# A nanobody against a flavin reductase-like protein

The target was a flavin reductase-like domain-containing protein from Pseudomonadota.

Target sequence: MQADAAGFRGAMRQFAGSVCVLTAEGDAGPTGCVASSVSSFSAEPPVLALSLAQRSSTAQALRTGRALGISLLAPEDEAVAQRFSGFTGVSGAARFEGADWLRLEPGARVLSGALAGLGCEVQELLPRHGQVLVLARVHTIAPRAGQIAPLLYWHGAYRRLHQGGDA

Starting nanobody, numbered sequentially along the chain: QVQLQESGGGLVQAGGSLRLSCAASGYSISGYHNGWYRQAPGKEREFVAAILIGGFTLYADSVKGRFTISRDNAKNTVYLQMNSLKPEDTAVYYCAALEEGGDTPDYWGQGTQVTVSS

Predicted complex (target, then binder):
């Protein structure tokens, strides 16, 4: 069967995805966004792949060699996701307010208390189809000690470990 | 020729429910974060709810627990189910779309009136 846009979209909903906040230091100051395209590219060396709209402030802050922060979000991080979403009118440095941030080598900020905080260095930027594909080398990982129970992303929704509980 | 068209607004008594729809044409909603805003007379337009590309939902505190955002990618339509409506929910409701990583919405609907009477 030929792939069409509707068929492709339906198939992609079956792929589990994480919600992250991406953070970068651009020439005009700090910026960031929510992203759902972060995936593993290589474990040895540790490299991630992700895509962003080419014209976004976050994509424009990225260059080969620059630090990129990636924070894997939990449901309790909804307020952070909201500030980075582009829907609330909050921009630039103001997006970082109301939360605590760690600085990880090679220099990126990650959300304190994220399910995982990754300090990365951009390796490649490949513009395609109005998006930019980014390969980023992971230098530092800040896993959480004492973290609240992990979330599962399944069937288009985030879920807590205990079934039937919503919060 | 990109268009977002809201429907489903109207007059409802407090405690009632409405479901808003936002039909998109000229582009695919699956490549965008989709959201709803509202503007009451004399107030600034405010964020209500969003559904991100990956399916994660966001809600303003004032509507959390009462409103549910969803989408049907096959119908290229975004929905806002509004339950337990209050007079304070009276506003023009706008749908909007924003690219992943974007800083502000790229597309807006023309709005639909919701009026909640006591």
């Amino acid at each position: 069967m030929q792939a069409d846009a509707a068929g492709f979209r339906g198939a992609m909903r079956q792929f589990a995805g994480s919600v992250c906040v991406l953070t970068a230091e651009g020439d005009a100051g700090p910026t960031g966004c929510v992203a759902s395209s972060v995936s593993s590219f290589s474990a040895e060396p540790p490299v991630l792949a992700l895509s962003l709209a080419q014209r976004s402030s976050t994509a424009q802050a990225l260059r080969t060699g620059r630090a990129l922060g990636i924070s894997l979000l939990a449901p309790e991080d909804e307020a952070v996701a909201q500030r980075f979403s582009g829907f609330t009118g909050v921009s630039g440095a103001a997006r970082f307010e109301g939360a605590d941030w760690l600085r990880l080598e090679p220099g990126a900020r990650v959300l304190s208390g994220a399910l995982a905080g990754l300090g990365c260095e951009v390796q490649e930027l490949l513009p395609r189809h109005g998006q930019v594909l980014v390969l980023a080398r992971v230098h530092t990982i800040a896993p959480r000690a004492g973290q609240i129970a992990p979330l599962l992303y399944w069937h288009g929704a985030y879920r807590r470990l205990h079934q039937g509980g919503d919060a | 020729q990109v268009q977002l068209q809201e429907s489903g607004g109207g007059l409802v008594q407090a405690g009632g429910s409405l479901r808003l729809s936002c039909a998109a044409s000229g582009y695919s909603i699956s490549g965008y974060h989709n959201g709803w805003y509202r503007q009451a007379p004399g107030k600034e337009r405010e964020f209500v709810a969003a559904i991100l590309i990956g399916g994660f939902t966001l809600y303003a505190d004032s509507v959390k627990g009462r409103f549910t955002i969803s989408r049907d990618n096959a119908k290229n339509t975004v929905y806002l189910q509004m339950n337990s409506l209050k007079p304070e929910d009276t506003a023009v409701y706008y749908c909007a779309a924003l690219e992943e990583g974007g800083d502000t919405p790229d597309y807006w609907g023309q709005g639909t009136q919701v009026t909640v009477s006591s």

All structures were computed, and each effect reflects how a model rated the predicted interface, not a measurement.

## Contacts with the target's arginines

The first round changed the binder's Ser30 to Asp, in CDR1, where the serine only grazed the target's Arg9. The variant ranked worse than its parent, the starting design, and was dropped. Asp30 formed a salt bridge with target Arg13, but the pose shifted. Despite some new packing elsewhere, binder Phe56 lost target Val19 and Ala81, and binder Leu58 also left Ala81. The new charge pair probably did not repay that loss.

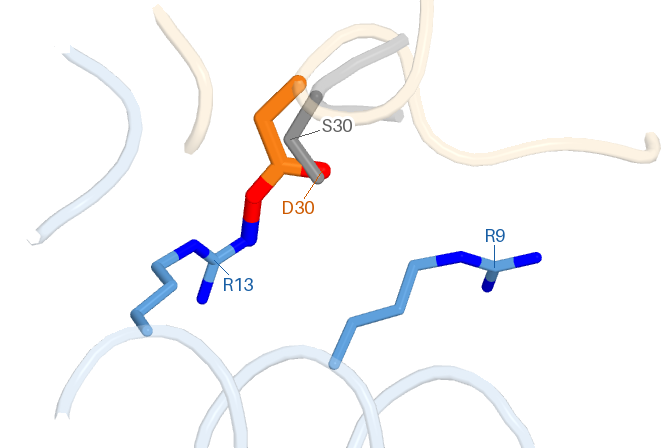
Ser30 to Asp near target Arg9 and Arg13, with the old binder laid onto the new pose, the old side chain gray, the new one orange and target residues blue. These views use one predicted model apiece and draw its polar contacts as dashes; the text follows the consensus of the predictions, so the two can differ.

Next came Asp103 to Ser, in CDR3. The aspartate had hydrogen-bonded to the backbone and side chain of target Ser57 and formed a salt bridge with Arg95. This replacement came out far behind in the prediction, with no reliable pose. A shorter, neutral serine presumably could not hold both partners as the carboxylate had.

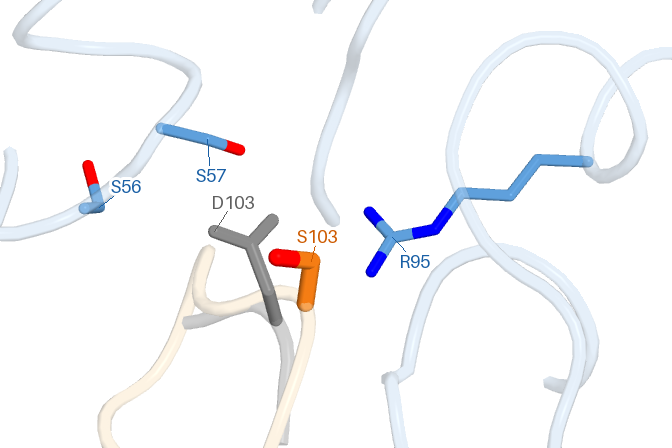
Asp103 to Ser, with target Ser56, Ser57 and Arg95.

## Around the target's Phe87 and Val19

Ala50 to Tyr enlarged a CDR2 residue that rested against target Phe87. It was predicted to weaken binding. The tyrosine kept Phe87, reached target Ser85 and hydrogen-bonded to the backbone of Ala81, but the backbone of binder Tyr59 lost its hydrogen bond to target Glu78. Making room for the ring may have disturbed the neighboring contacts.

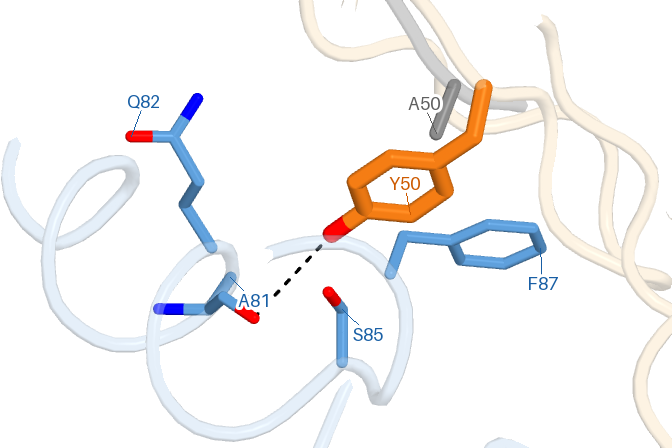
Ala50 to Tyr, with target Ala81, Gln82, Ser85 and Phe87.

Phe56 to Met, also in CDR2, replaced a ring that lay against target Val19, Glu78, Ala81 and Tyr158. The design ranked worse and could not be placed with confidence. Methionine is hydrophobic too, so this patch may prefer the broad, rigid face of an aromatic ring.

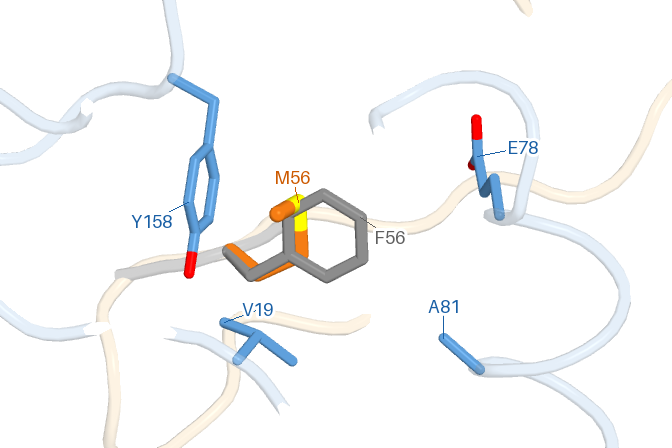
Phe56 to Met, laid onto the parent's pose, with target Val19, Glu78, Ala81 and Tyr158.

In CDR3, Leu98 to Tyr altered a side chain nestled against target Gly86 and Phe87. The prediction put it far behind the parent. No trustworthy pose emerged, but a wide, stiff ring plausibly fitted poorly so close to the target's loop.

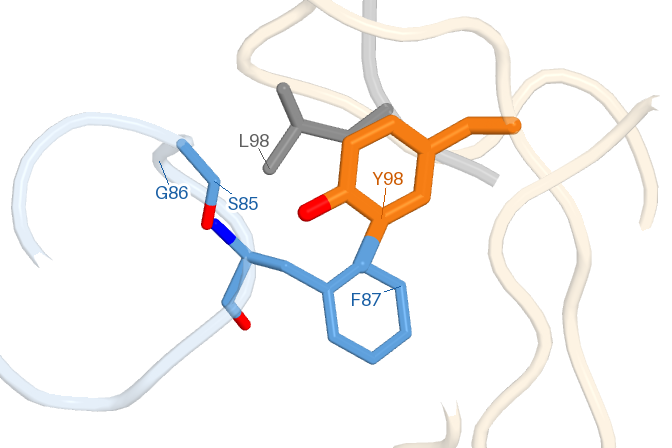
Leu98 to Tyr, with target Ser85, Gly86 and Phe87.

Thr104 to Asp changed a CDR3 residue that only brushed target Gly86. It was predicted to weaken binding greatly, and the binding mode became uncertain. So slight a contact does not explain the loss; a carboxylate held close to the backbone might have altered the loop's shape.

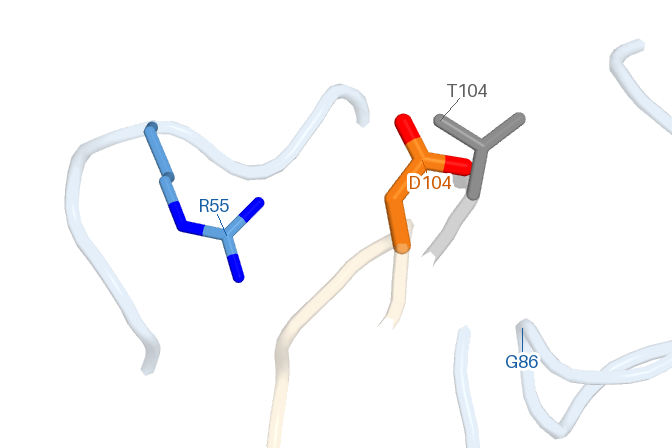
Thr104 to Asp, with target Arg55 and Gly86.

## The small residues of CDR2

With the starting design still the parent, Gly55 to Ala added a methyl group where the binder scarcely met target Tyr153. It came out behind. Ala55 now packed against Tyr153, but target Glu78 lost both its hydrogen bond with binder Tyr59 and its salt bridge with binder Lys64. Those polar links were probably worth more than the added packing.

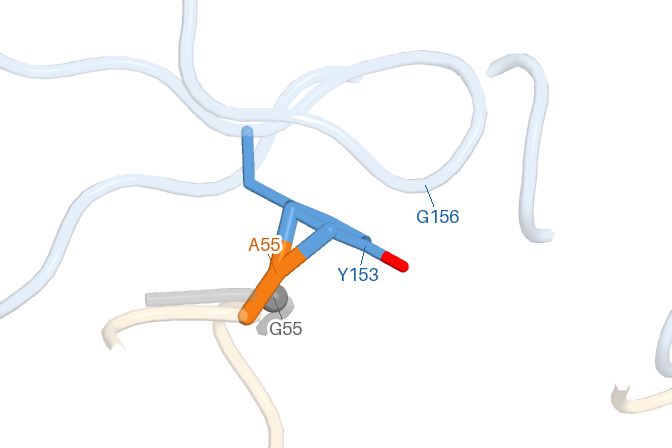
Gly55 to Ala, with target Tyr153 and Gly156.

Next door, Gly54 to Tyr put a ring at a position in faint contact with target Ser36 and Tyr153. The variant ranked worse. Tyr54 settled against Tyr153, and binder Ser30 gained a hydrogen bond to target Arg13. However, binder Phe56, Leu58 and Tyr59 lost their contacts with target Val19, Ala81 and Glu78, respectively. A local gain again seemed to unseat the rest of CDR2.

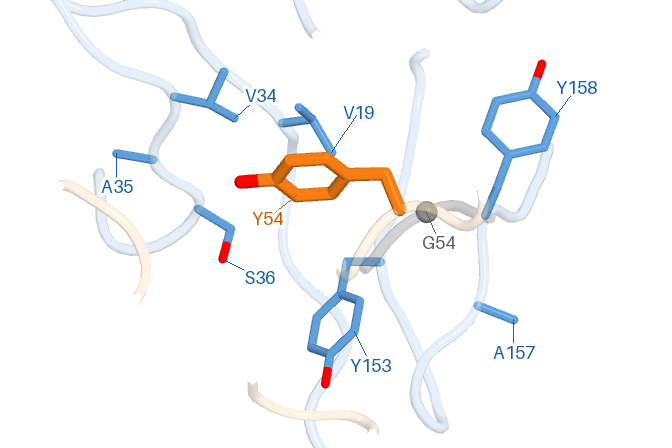
Gly54 to Tyr, with the old binder laid onto the new pose and target residues including Val19, Ser36, Tyr153 and Tyr158.

Ala50 to Ser added a hydroxyl to the small side chain touching target Phe87. The prediction placed it behind the parent and left its pose unresolved. Since tyrosine had also ranked worse here, the position appeared to suit something both small and nonpolar.

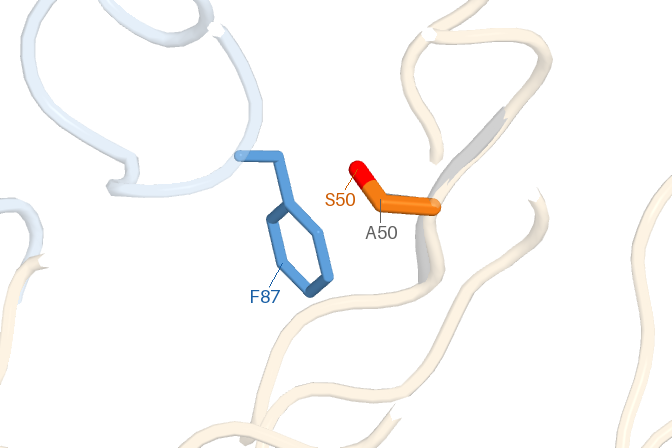
Ala50 to Ser, laid onto the parent's pose, with target Phe87.

## CDR3 along the target's strands and loops

Glu99 to Val replaced a binder residue that formed a salt bridge with target Arg55. Binding was predicted to weaken. Valine still lay against Arg55 and also reached Ser56, but that packing apparently could not substitute for a polar, charged tip.

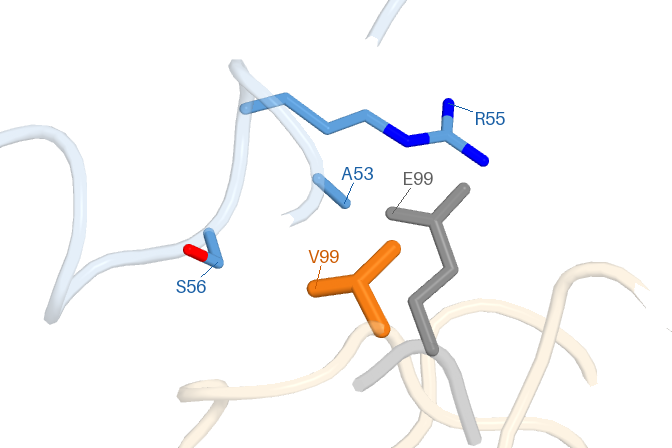
Glu99 to Val, with target Ala53, Arg55 and Ser56.

The following round changed Glu100 to Trp. The glutamate had packed against target Ala35 and hydrogen-bonded to Ser36 and Ser37, while its backbone paired with that of target Ala53. The variant ranked far worse, and no dependable complex was obtained. Tryptophan cannot accept hydrogen bonds as a carboxylate does, which likely mattered, and its bulk may have added to the difficulty.

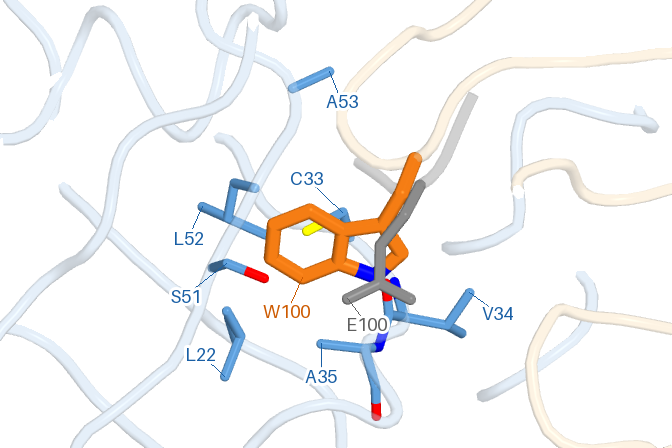
Glu100 to Trp, laid onto the parent's pose, with target residues including Val34, Ala35, Ser51 and Ala53.

Gly102 to Ile introduced a branched side chain where CDR3 skimmed target Ser56, Ser85, Gly86 and Arg95. It came out behind in the prediction. The isoleucine packed against target Arg55 and Ser56 with no loss elsewhere, so the contacts do not account for the result. The loop may have needed glycine's backbone freedom.

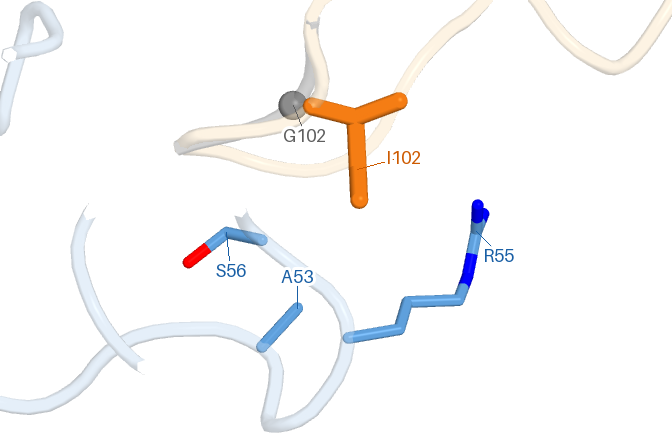
Gly102 to Ile, with target Ala53, Arg55 and Ser56.

Leu98 to Lys returned to the binder position lying against target Gly86 and Phe87. This replacement was predicted to strengthen binding, and the variant became the parent. Lysine preserved the packing and added a hydrogen bond to the backbone of target Ser85. Its slender, flexible chain probably fitted where tyrosine's ring had not, covering the loop while bringing an amine to a carbonyl.

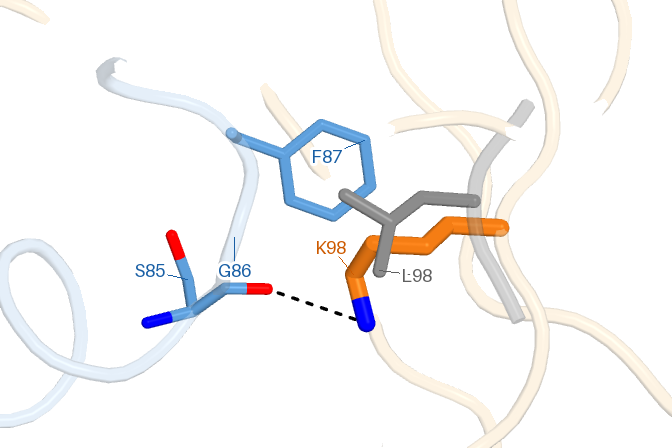
Leu98 to Lys, with target Ser85, Gly86 and Phe87.

## The helix at the target's Ala81 and Gln82

On the Lys98 parent, Leu58 to Gln made a CDR2 side chain polar where it had leaned on target Ala81 and Gln82. The design fell far behind in the prediction. The pose shifted, and Gln58 lay against target Thr88 instead. Other CDR2 residues found new contacts, but binder Phe47, Leu52 and Phe56 lost target Gln82, Val34 and Val19, respectively. Leucine's nonpolar contact with the helix had likely helped keep this whole face in register.

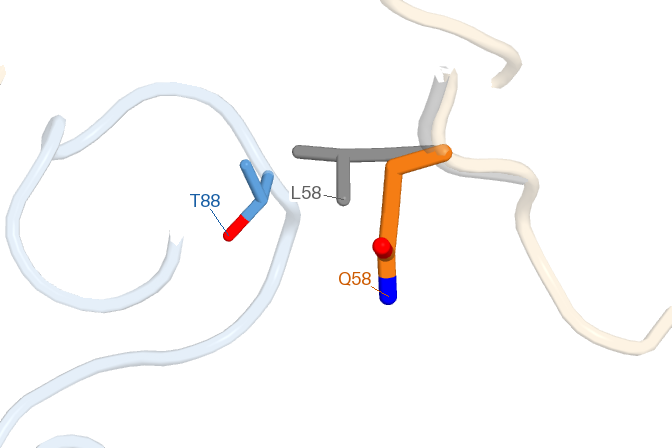
Leu58 to Gln, with the old binder laid onto the new pose and target Thr88 shown.

## CDR3 at the target's Ser36 and Gly86 loops

Glu100 to Ser shortened the binder residue that, in this parent, touched target Ala35 and hydrogen-bonded to the Ser36 and Ser37 backbones, the Ser37 hydroxyl and, through its own backbone, Ala53. It ranked far worse and gave no convincing pose. Polarity alone seemed insufficient without glutamate's reach and charge.

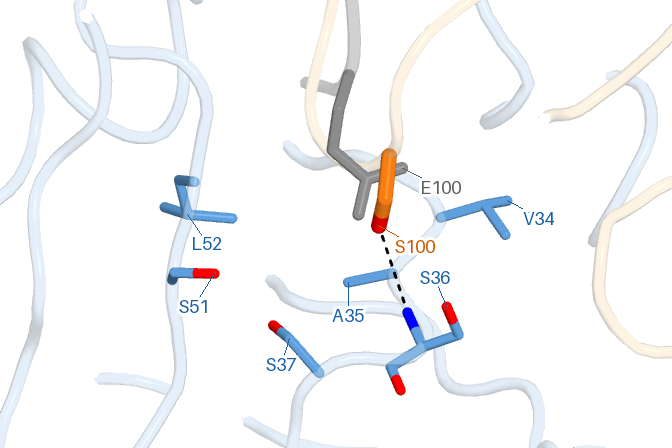
Glu100 to Ser, with target residues including Ala35, Ser36 and Ser37.

Glu100 to Val put a compact hydrophobic group at the same site, beside target Ala35, Ser36 and Ser37. Predicted binding weakened sharply, and the binder's placement was again uncertain. With large, small polar and small nonpolar replacements all far behind, the missing carboxylate was the likeliest common cause.

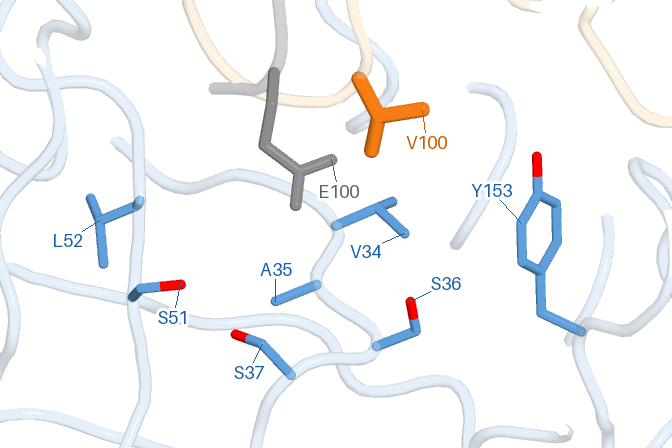
Glu100 to Val, with target residues including Ala35, Ser36, Ser37 and Tyr153.

Pro105 to Leu exchanged a binder residue in only light contact with target Gly86 and Phe87. The variant came out far behind, without a pose firm enough to interpret. Proline's restricted backbone may have helped hold CDR3 in shape.

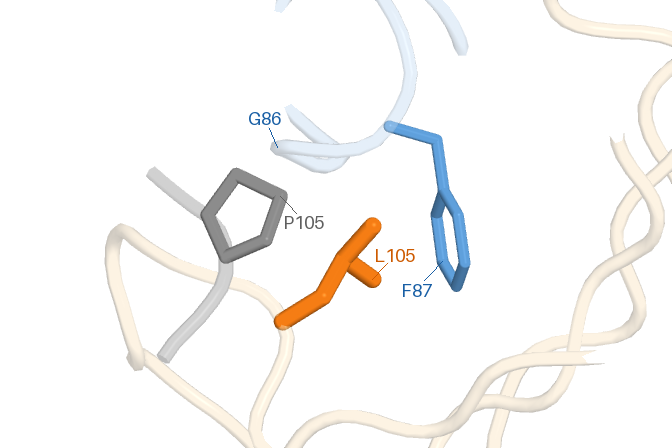
Pro105 to Leu, with target Gly86 and Phe87.

Thr104 to Glu placed a longer, acidic side chain where threonine just reached target Gly86. It came out ahead in the prediction and was kept. Glu104 itself still hardly touched Gly86, but binder Glu100 gained packing against target Ser36, and binder Pro105 against target Phe87. The benefit was probably indirect, through the seating of CDR3. Aspartate had ranked far worse here, so charge alone was an unlikely explanation. The extra methylene may have mattered, although aspartate was tried with Leu98 and glutamate with Lys98.

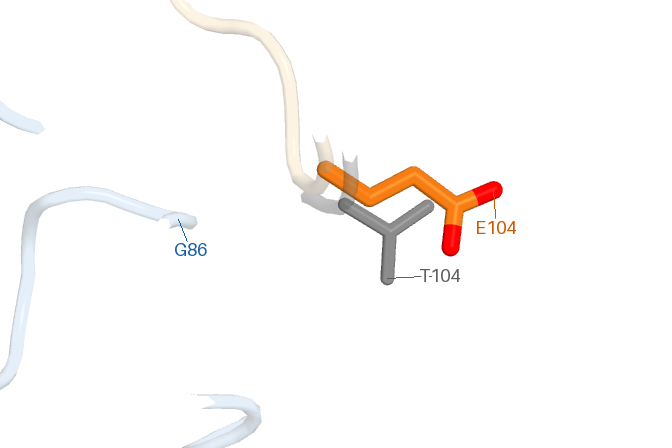
Thr104 to Glu, with target Gly86.

## The interface as a whole

The best design carried Leu98 to Lys and Thr104 to Glu. It ranked far better than the starting nanobody, and its interface was predicted with confidence.

Final sequence: QVQLQESGGGLVQAGGSLRLSCAASGYSISGYHNGWYRQAPGKEREFVAAILIGGFTLYADSVKGRFTISRDNAKNTVYLQMNSLKPEDTAVYYCAAKEEGGDEPDYWGQGTQVTVSS

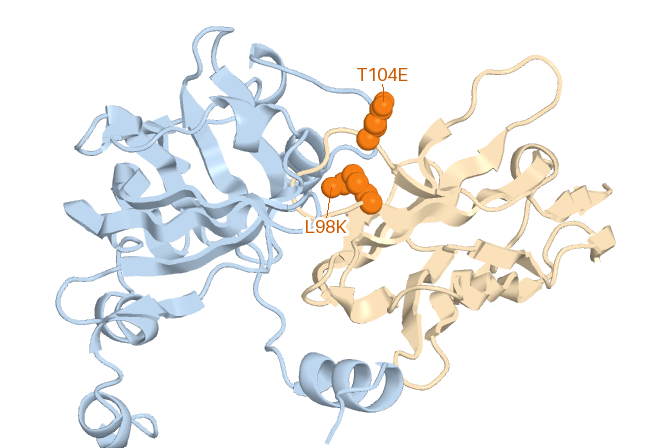
The whole final complex, with the target pale blue, the binder pale orange and the side chains that differ from the start as orange spheres.

The predictions favored an acidic CDR3, above all Glu100 at the target's Ser36 and Ser37, and Asp103 between its Ser57 and Arg95. Binder Asp106, never varied, paired with target Arg55. Glutamate was also preferred to valine at binder position 99, where it ended up against target Ala53 and hydrogen-bonded to Gln131.

Target Phe87 was surrounded by binder His33, Tyr37, Phe47, Ala50, Lys98 and Pro105. Here the predictions favored a small nonpolar residue at 50, a flexible hydrogen-bond donor at 98 and proline at 105, with glutamate beside it at 104, at least in the presence of Lys98. Along the target's helix they favored an aromatic ring at binder position 56 and a hydrophobic side chain at 58, with binder Tyr59 and Lys64 holding target Glu78.

The changes to avoid, by these predictions, were removing the carboxylates at 99, 100 or 103, putting a ring at 50 or 98, and adding side chains to the glycines at 54, 55 and 102. New contacts that displaced existing ones ranked worse, whereas both retained replacements added to the interface without such a trade.